# Nanobody against *Bailinhaonella thermotolerans* pyrophosphatase: interface mutants

The target is a pyrophosphatase from *Bailinhaonella thermotolerans*; the sequence shown may be one domain of it. The binder is a nanobody, a single antibody domain that reads its target mainly through three loops, CDR1 to CDR3. Residues are numbered sequentially along each chain, not by an antibody scheme.

Target: MDVRTAQKLVMENKHAKGFNVTDVPLEVCLLQGEIAEFFTAWRTSEGDAAEELADVALYVLGLAGILNIDLAEQMEQKISKNAARVYERGANGVMYKTTPEQTSAEH
Starting nanobody: QVQLVESGGGLVQAGGSLRLSCAASGSIIRIRVMGWYRQAPGKQRELVAAIQRGGQTYYADSVKGRFTISRDNAKNTVYLQMNSLKPGDTAVYYCNLVGGPYDDEESYWGQGTQVTVSS

Folding the sequences together gives this model.
């Protein structure tokens, strides 16, 4: 199942059942709570951490739907941007970010 | 089922304080977020403050530093302490409790309590 299909299914279920489809601060609070549930399940080895993490992902998709964001498109763009970002090793061995835009991306 | 009774509203002068209470009857074991909304005439209802089951809080920017949400688990009650009140805080305040699994969300609302802040 791809991200765009998952987001669509999440929003269809919210609309069909009258769940929150408008209130961004509330959805953020619910998402934050689910992250805490996941962390508790993982840290204590009690409950189902995998299921809690799935619920976290579903809240993120729901939030994207509430905000009318195509999350699949945004993830694809961000992944490509991150892959193109260039780091160089300085004289002290520390990696420094370079600016990969117009001098390197003349296409 | 959960029923909510709000109290503590009223008329207060600017700079004053009020404490709102929302008492829940019935089981709140599934409730994960307890909050206060407000709605002024001609405006959209907005979430003002919320507290999660684990104690984490949210505040709207317009009330941060002035309002404090808290709860008393023994009384199944959530409170909103409102300090340094301004005329712009005038609204009907609604208690809202939300919980249940992701795919079976439950939401309960109080009837609202009027807060009026005079200058």

All structures and outcomes below were computed; nothing has been tested at the bench.

The modelled site is mostly helical. Its greasy patch includes the target's Pro25, Leu26, Cys29 and Leu30, bordered by the acidic Glu34 and Glu37. In the starting design, CDR1 placed Val33 on the patch and Arg32 in a salt bridge with the target's Glu34. In CDR2, Gln52 hydrogen-bonded to the target's Gln32 and Gly33, Arg53 paired with Glu37, and Tyr58 covered Pro25 and Cys29. In CDR3, Val98 met Leu26 and Leu30, Tyr102 met Asp55, Leu58 and Tyr59, and Glu105 lay against Phe19. Two framework residues also helped: Tyr37 hydrogen-bonded to the target's Asp23, and Leu47 touched Pro25.

Each mutant carried two mutations and was compared with the best design so far.

## 1. Arg32Ile and Val98Leu

Arg32, in CDR1, formed a salt bridge with the target's Glu34. Val98, in CDR3, sat against the target's Leu26 and Leu30. The mutant was expected to be a much weaker binder, so the starting design remained the best. The model found no reliable placement for it, leaving no new contacts to read. A likely factor is that isoleucine has no charge to offer Glu34, though the effect of Val98Leu cannot be separated.

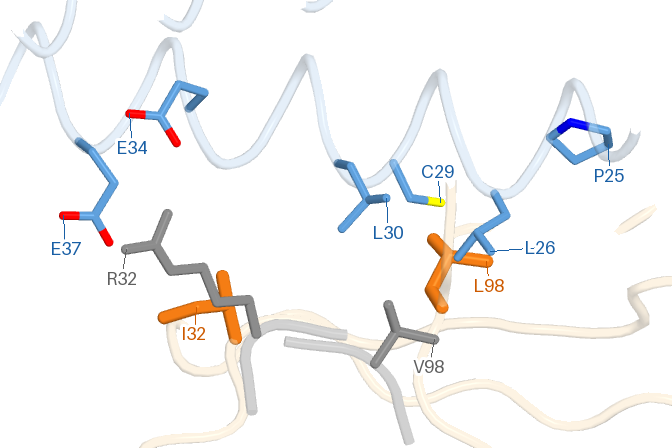
Arg32Ile and Val98Leu laid onto the earlier design's pose, with old side chains gray, new ones orange and the target's Pro25, Leu26, Cys29, Leu30, Glu34 and Glu37 blue. The close-ups each come from a single predicted structure, whose polar contacts are dashed; a bond that most other predictions lack is treated as absent in the text.

## 2. Arg32Ser and Val33Ile

The same Arg32 was changed again, this time with its neighbour Val33, which rested on the target's Leu26, Cys29 and Leu30. The predicted effect was strongly negative, and the starting design was kept. Again the modelled complex was too uncertain to give contacts. Serine is polar but uncharged, so it too would be unable to pair with Glu34; whether the larger isoleucine also did harm is unknown.

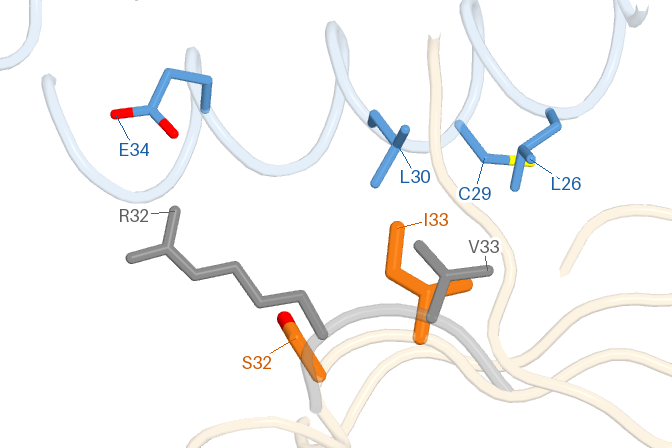
Arg32Ser and Val33Ile laid onto the earlier design's pose, with the target's Leu26, Cys29, Leu30 and Glu34.

## 3. Tyr102Asp and Asp104Gly

Both positions are in CDR3. Tyr102 lay on the target's Asp55, Leu58 and Tyr59, while Asp104 only grazed Phe19. Together the mutations were predicted to be tolerated, with no clear change, and were not carried forward. Asp102 lost all lasting contact with the target, and Gly104 made only marginal ones. Meanwhile Glu105 gained a salt bridge with the target's Lys14 and contact with Leu30, which may have offset the loss.

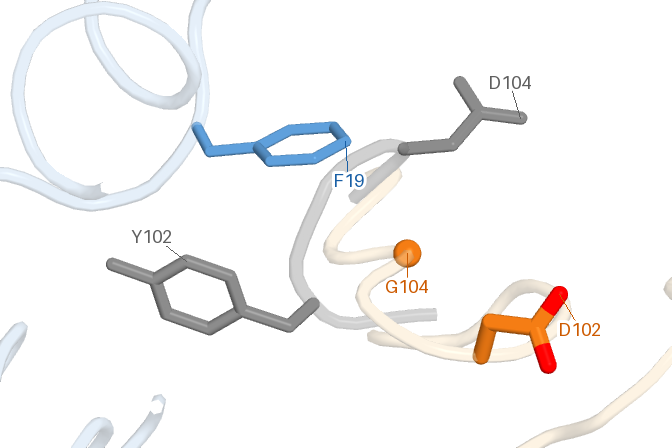
Tyr102Asp and Asp104Gly, with the old binder laid onto the new pose and the target's Phe19 drawn.

## 4. Val33Leu and Tyr102Ile

This mutant changed Val33, on the target's Leu26, Cys29 and Leu30, and Tyr102, on Asp55, Leu58 and Tyr59. It was expected to be a stronger binder and became the best design so far. Leu33 and Ile102 touched the same target residues as their predecessors. The backbone of Asp103 gained a hydrogen bond to the target's Lys17, while Val98 lost Leu26. Two aliphatic side chains plausibly suit these greasy surfaces, but the contacts explain little of the gain, and the mutations were not separated.

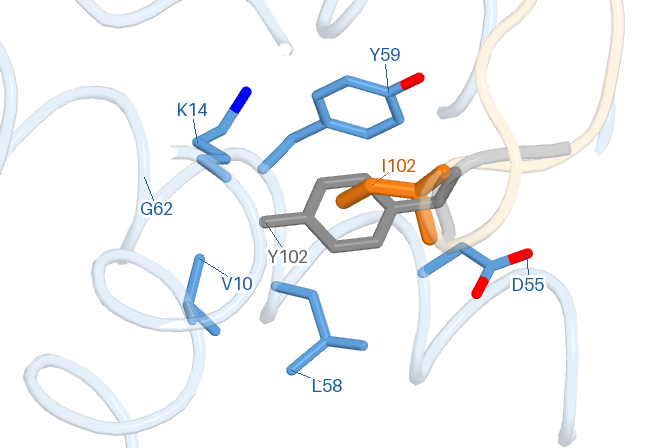
Tyr102Ile, with the target's Val10, Lys14, Asp55, Leu58, Tyr59 and Gly62.

## 5. Arg32Lys and Ala50Val

In the new best design, Arg32 did more than pair with the target's Glu34: it also hydrogen-bonded to the backbone of Leu30 and to Tyr59, and lay against Tyr59. Ala50, in CDR2, came only marginally near Cys29. The pair was predicted to diminish binding, and the best design stood. Lys32 kept the salt bridge and the Tyr59 hydrogen bond but lost the one to Leu30's backbone, while Val50 now pressed on Cys29. The lost hydrogen bond may matter, as may the extra bulk at position 50.

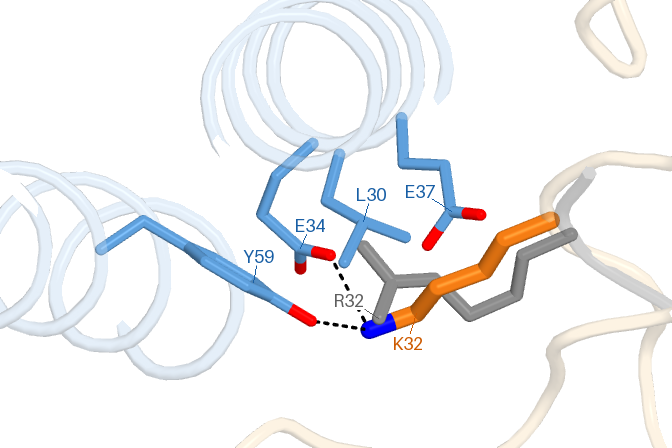
Arg32Lys, with the target's Leu30, Glu34, Glu37 and Tyr59.

## 6. Arg32Tyr and Asp104Asn

Arg32 still held the target's Glu34, Leu30 and Tyr59; Asp104 had only slight contact with Phe19. Replacing both was predicted to be severely damaging, so neither mutation was retained. The model could not settle how this mutant would bind. Tyrosine could offer an aromatic ring to this area but not a positive charge for Glu34, which is the likelier problem, given how little Asp104 touched.

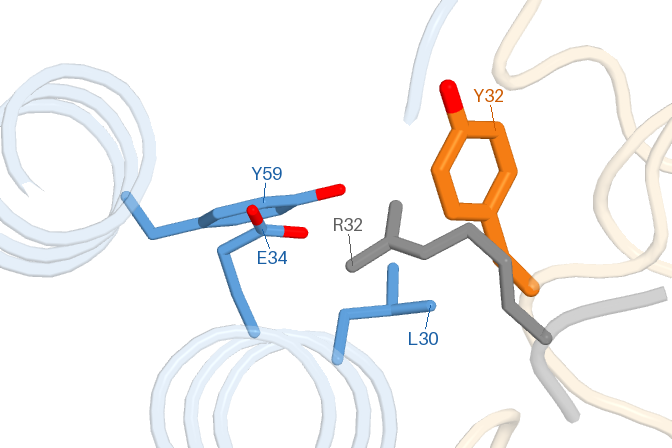
Arg32Tyr, with the target's Leu30, Glu34 and Tyr59.

## 7. Arg32Leu and Tyr58Phe

Here Arg32, with its contacts to the target's Glu34, Leu30 and Tyr59, was changed along with Tyr58, the CDR2 residue covering Pro25 and Cys29. The mutant was expected to be a weaker binder and was set aside. Leu32 lay on Leu30, Gly33 and Tyr59, and Phe58 kept its predecessor's contacts. Arg30 gained a salt bridge with the target's Glu52, but Gln52 lost hydrogen bonds to the backbones of Cys29 and Gly33. Leucine's greasy contacts apparently did not make up for the missing charge opposite Glu34.

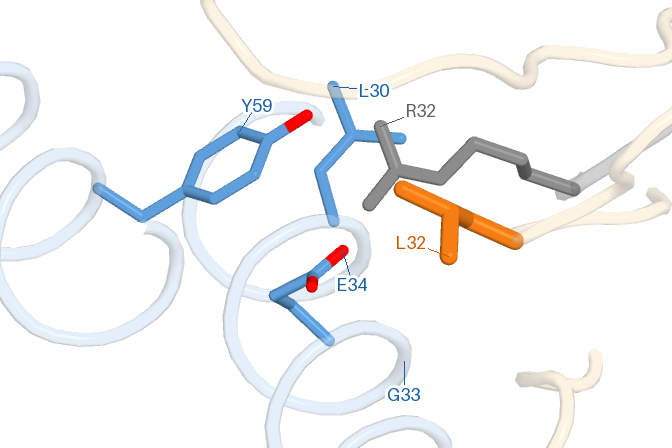
Arg32Leu, with the target's Leu30, Gly33, Glu34 and Tyr59.

## 8. Arg32Lys and Asp103Met

Arg32Lys returned with a new partner. Asp103, in CDR3, had met the target only through its backbone's hydrogen bond to Lys17. The predicted effect was strongly positive, and both mutations were carried forward. Lys32 kept the salt bridge with the target's Glu34 but not Arg32's other contacts. Met103 reached Val10 and Asn13, and its backbone hydrogen-bonded to Asn13 as well as Lys17. The new greasy contact probably contributed, although the pair shares the credit.

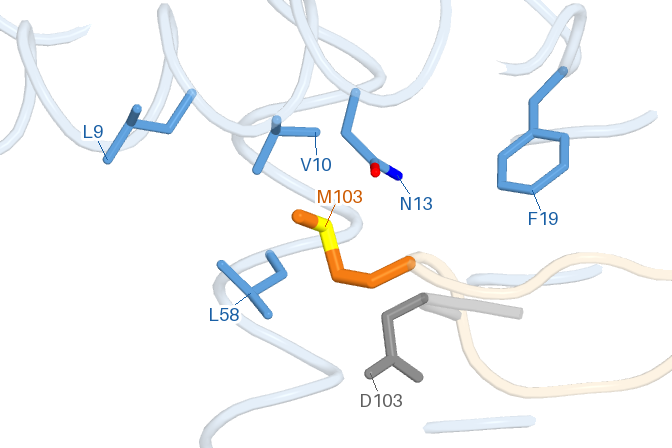
Asp103Met, with the target's Leu9, Val10, Asn13, Phe19 and Leu58.

## 9. Ala50Trp and Met103Ile

Ala50 remained a small residue near the target's Cys29. Met103 was now in contact with Val10 and Asn13, with backbone hydrogen bonds to Asn13 and Lys17. Changing both was predicted to be very damaging, so the best design was unchanged. No dependable pose emerged. Tryptophan is far larger than alanine and may not fit where Ala50 sits, but the isoleucine could also be at fault.

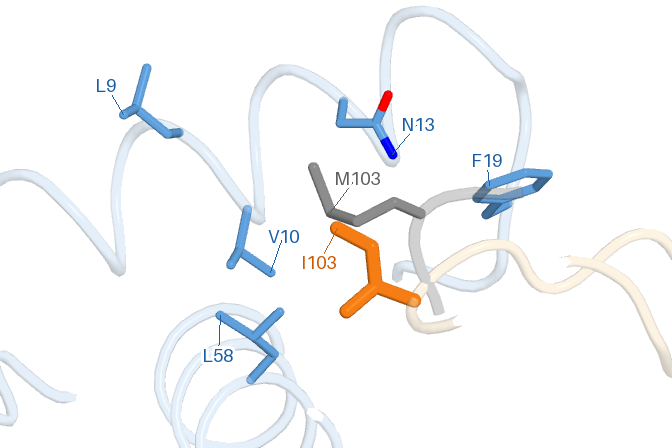
Met103Ile, with the target's Leu9, Val10, Asn13, Phe19 and Leu58.

## 10. Leu33Val and Ala50Arg

This mutant restored the original valine at position 33, where leucine now touched the target's Cys29 and Leu30, and put arginine in place of Ala50. Binding was predicted to drop sharply, and the mutant was dropped. Val33 met only Leu26. Arg50 formed a salt bridge with the target's Asp23, but Tyr37 lost its hydrogen bond to that same residue and Leu47 lost Pro25. The large, charged arginine seems to have gained one contact at the expense of others.

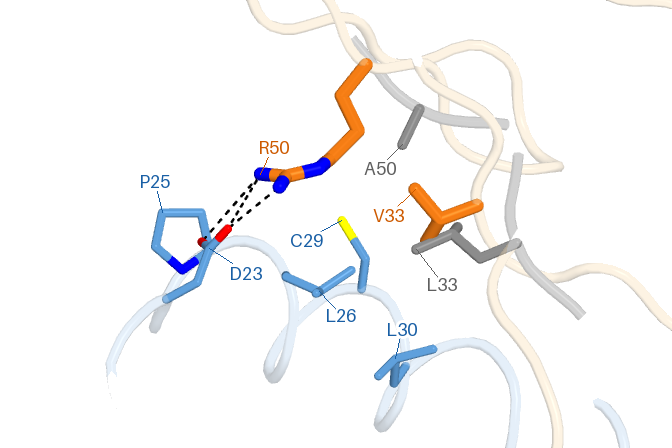
Leu33Val and Ala50Arg, with the target's Asp23, Pro25, Leu26, Cys29 and Leu30.

## 11. Gln52Met and Pro101Ser

Gln52, in CDR2, hydrogen-bonded to the backbone of the target's Cys29 and lay on Gln32. Pro101, in CDR3, only skimmed Asp55 and Tyr59. The pair was predicted to be advantageous and gave a new best design so far. Met52 settled on Cys29 and Gly33, while Ser101 changed little. Arg30 gained a salt bridge with the target's Glu52, and Gln56 now touched Gln32, but Glu105 lost its hydrogen bond to Asn20's backbone. Methionine's greasy side chain may suit the surface around Cys29.

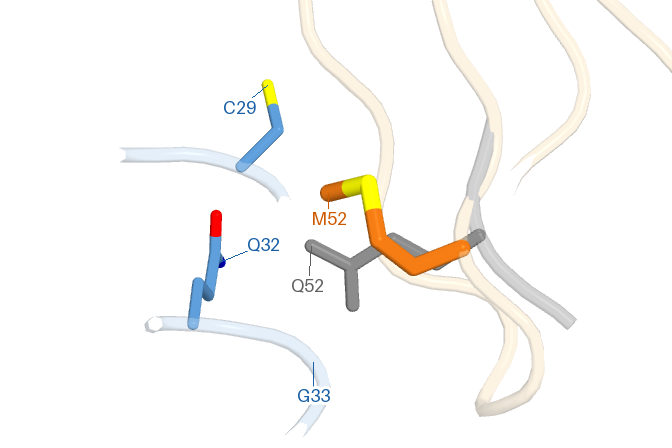
Gln52Met, with the target's Cys29, Gln32 and Gly33.

## 12. Leu33Glu and Met103Gln

Leu33 lay on the target's Leu26 and Leu30, and Met103 on Val10 and Asn13. Both were replaced by more polar residues. The mutant was expected to be a far weaker binder and went no further. Glu33 touched only Leu26. Gln103 lost its side-chain contacts, keeping just a backbone hydrogen bond to the target's Lys17. Placing a charge against leucines is a probable cost, as is losing methionine's greasy contact.

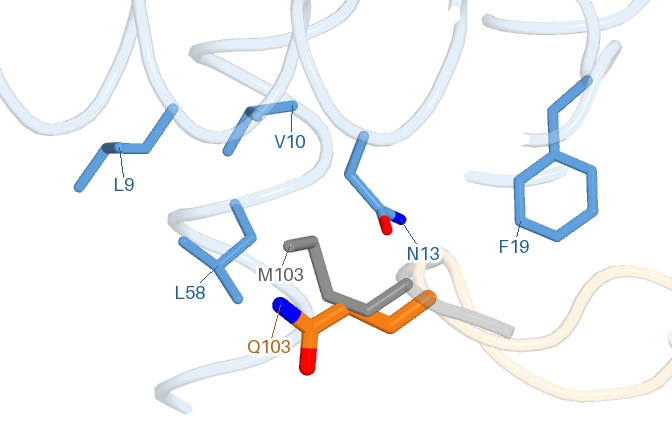
Met103Gln, with the target's Leu9, Val10, Asn13, Phe19 and Leu58.

## 13. Ala50Pro and Ile102Leu

Ala50 still had only slight contact with the target's Cys29, and Ile102 covered Leu58 and Tyr59. The predicted effect of changing them was negative, and the best design held. Yet contacts increased: Pro50 pressed on Cys29, Leu102 added Val10 and Lys14, and Glu105 regained its hydrogen bond to the target's Asn20 backbone. The contacts therefore do not explain the result.

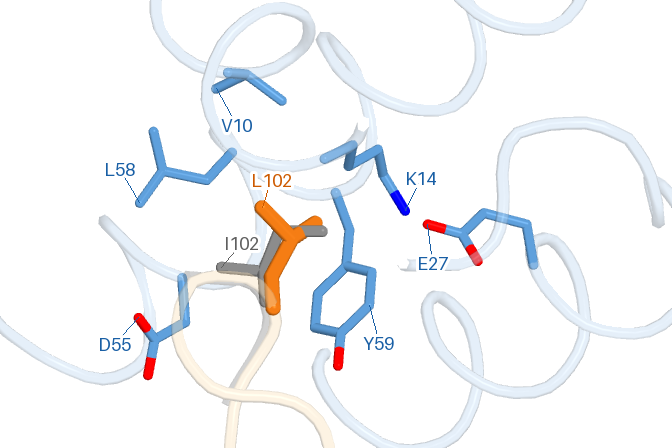
Ile102Leu, with the target's Val10, Lys14, Glu27, Asp55, Leu58 and Tyr59.

## 14. Arg30Lys and Ile102Val

Arg30, in CDR1, now had salt bridges with the target's Glu37 and Glu52; Ile102 lay on Leu58 and Tyr59. This mutant was predicted to bind about as well as the best design, which was retained. Lys30 kept only Glu52, while Val102 touched Asp55 as well as Leu58 and Tyr59. Each new residue resembles the old in charge or greasiness, which fits the small effect.

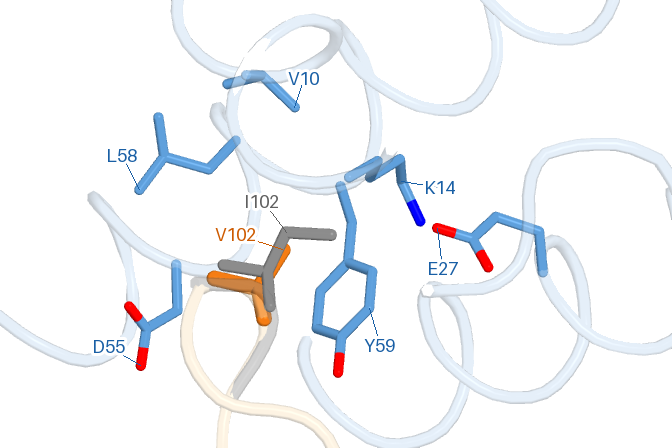
Ile102Val, with the target's Val10, Lys14, Glu27, Asp55, Leu58 and Tyr59.

## 15. Arg30Asn and Asp104Ile

Arg30's two salt bridges, to the target's Glu37 and Glu52, were at stake here, along with Asp104, which came only marginally near Lys17 and Phe19. The mutations were predicted to be tolerated but brought no gain, so they were not adopted. Asn30 made no lasting contact, and Ile104 still only grazed Phe19. Leu33 gained Cys29 and Ile102 gained Val10, which may have compensated for the lost charge pairs.

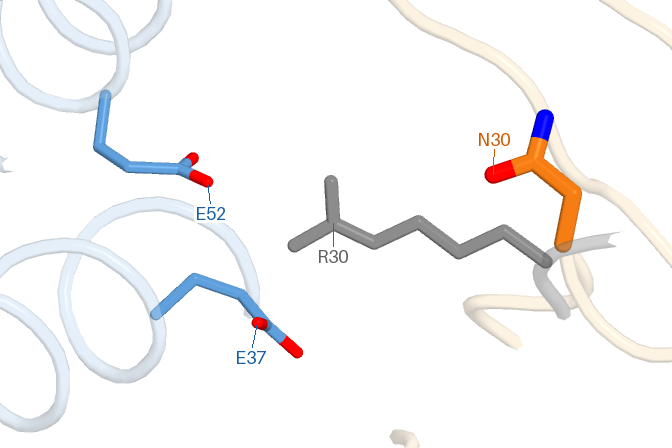
Arg30Asn, with the target's Glu37 and Glu52.

## 16. Gln56Leu and Val98Lys

Gln56, in CDR2, touched the target's Gln32, and Val98 touched Leu30. Exchanging them was predicted to be highly damaging, and the best design remained in place. Leu56 still met Gln32, Lys98 reached both Leu26 and Leu30, and Glu105 gained a salt bridge with the target's Lys14. The contacts look adequate, so the likeliest cost is lysine's charge beside two leucines.

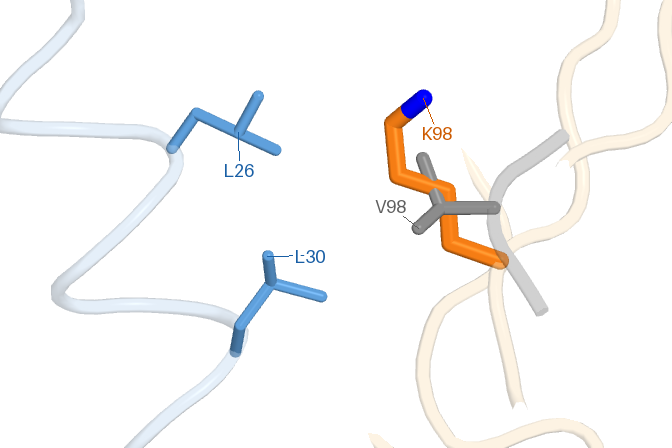
Val98Lys, with the target's Leu26 and Leu30.

## 17. Arg30Asp and Glu105Arg

These mutations reversed two charges. Arg30 paired with the target's Glu37 and Glu52, whereas Glu105 touched Phe19 with the like-charged Glu27 nearby. No clear change in binding was predicted, and neither mutation was kept. Asp30 had no lasting contact. Arg105 kept Phe19 and formed a salt bridge with Glu27, but now lay near the like-charged Lys14. Gains and losses of charge pairing may roughly cancel.

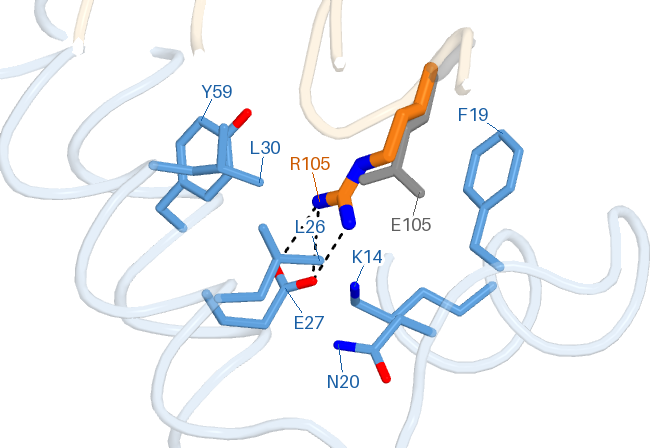
Glu105Arg, with the target's Lys14, Phe19, Asn20, Leu26, Glu27, Leu30 and Tyr59.

## 18. Val98Leu and Met103Leu

Val98 lay on the target's Leu30, and Met103 on Val10 and Asn13. With leucine at both positions, binding was predicted to diminish, so the mutant was not carried forward. Leu98 touched Leu26 as well as Leu30. Leu103 kept its backbone hydrogen bonds to Asn13 and Lys17, but its side chain met Leu58 instead of Val10 and Asn13. That lost contact is a possible reason.

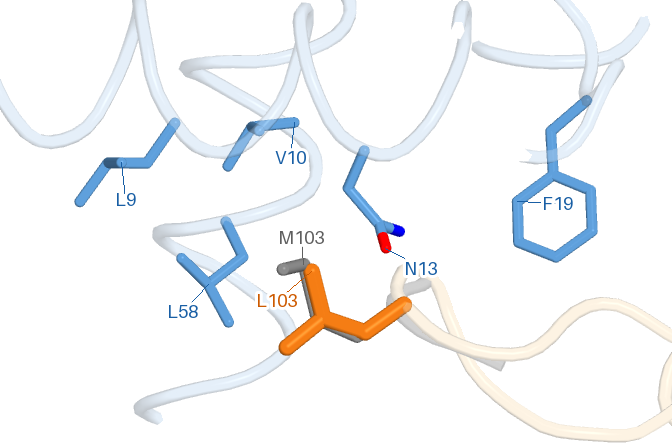
Met103Leu, with the target's Leu9, Val10, Asn13, Phe19 and Leu58.

## 19. Arg30Lys and Asp104Leu

Arg30 again faced the target's Glu37 and Glu52, and Asp104 was still at the edge of contact with Lys17 and Phe19. The mutant was predicted to perform on a par with the best design, which was not replaced. Lys30 kept both salt bridges, and Leu104 had the same slight contacts as Asp104. Preserving the positive charge at position 30 fits the small effect.

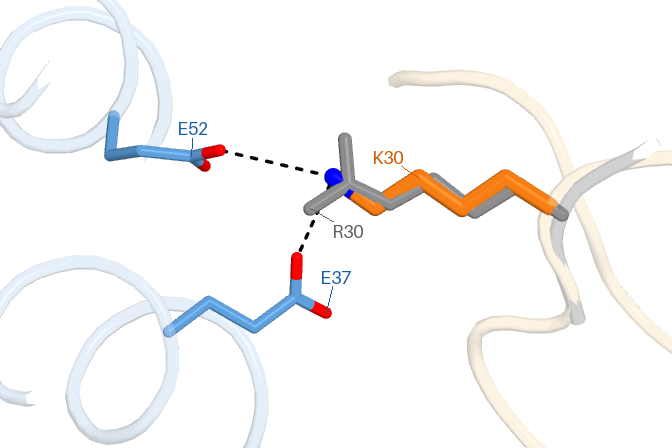
Arg30Lys, with the target's Glu37 and Glu52.

## The best design

The overall best was the mutant from section 11. It carries Arg32Lys, Val33Leu, Gln52Met, Pro101Ser, Tyr102Ile and Asp103Met, and is predicted to bind far better than the starting design.

Final nanobody: QVQLVESGGGLVQAGGSLRLSCAASGSIIRIKLMGWYRQAPGKQRELVAAIMRGGQTYYADSVKGRFTISRDNAKNTVYLQMNSLKPGDTAVYYCNLVGGSIMDEESYWGQGTQVTVSS

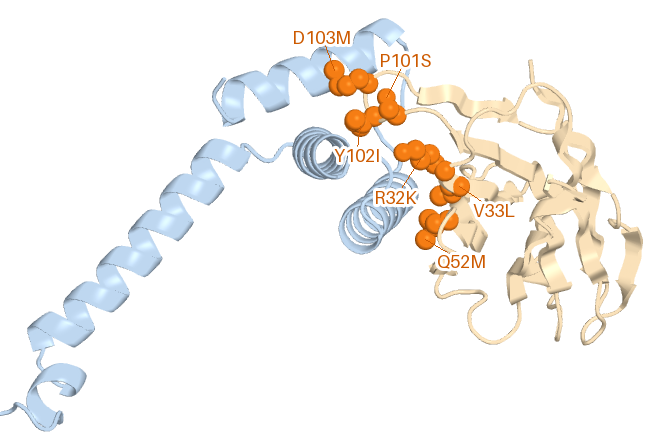
The whole final complex, with the target pale blue, the binder pale orange and the side chains that differ from the start shown as orange spheres.

## What this target wants from a binder

The predictions favor a positive charge at position 32, facing the target's Glu34. Every uncharged replacement there did worse, though always alongside another mutation. Lysine served well beside Met103 but not beside Val50.

They also favor greasy side chains of the right shape on the helical patch. Leucine at 33 is preferred for the target's Leu26 and Leu30, valine at 98 sits beside the same residues, and methionine at 52 suits Cys29 and Gly33. Methionine at 103 reaches Val10 and Asn13; isoleucine, glutamine and leucine there all accompanied losses. Charge at 33 or 98 is best avoided.

Position 50 is best left as alanine: valine, proline, arginine and tryptophan all appeared in weaker mutants, though none was tested alone. Position 102 is more forgiving. Isoleucine is the present choice, valine was comparable, and even aspartate was tolerated in the starting design.

Position 30 also has latitude, since lysine, asparagine and aspartate changed little despite the nearby Glu37 and Glu52. So does position 104, where only asparagine appeared in a much weaker mutant, and that one also lost Arg32. Such edge positions offer room for change, but the predictions place the larger gains and losses at the greasy patch and the charge facing Glu34.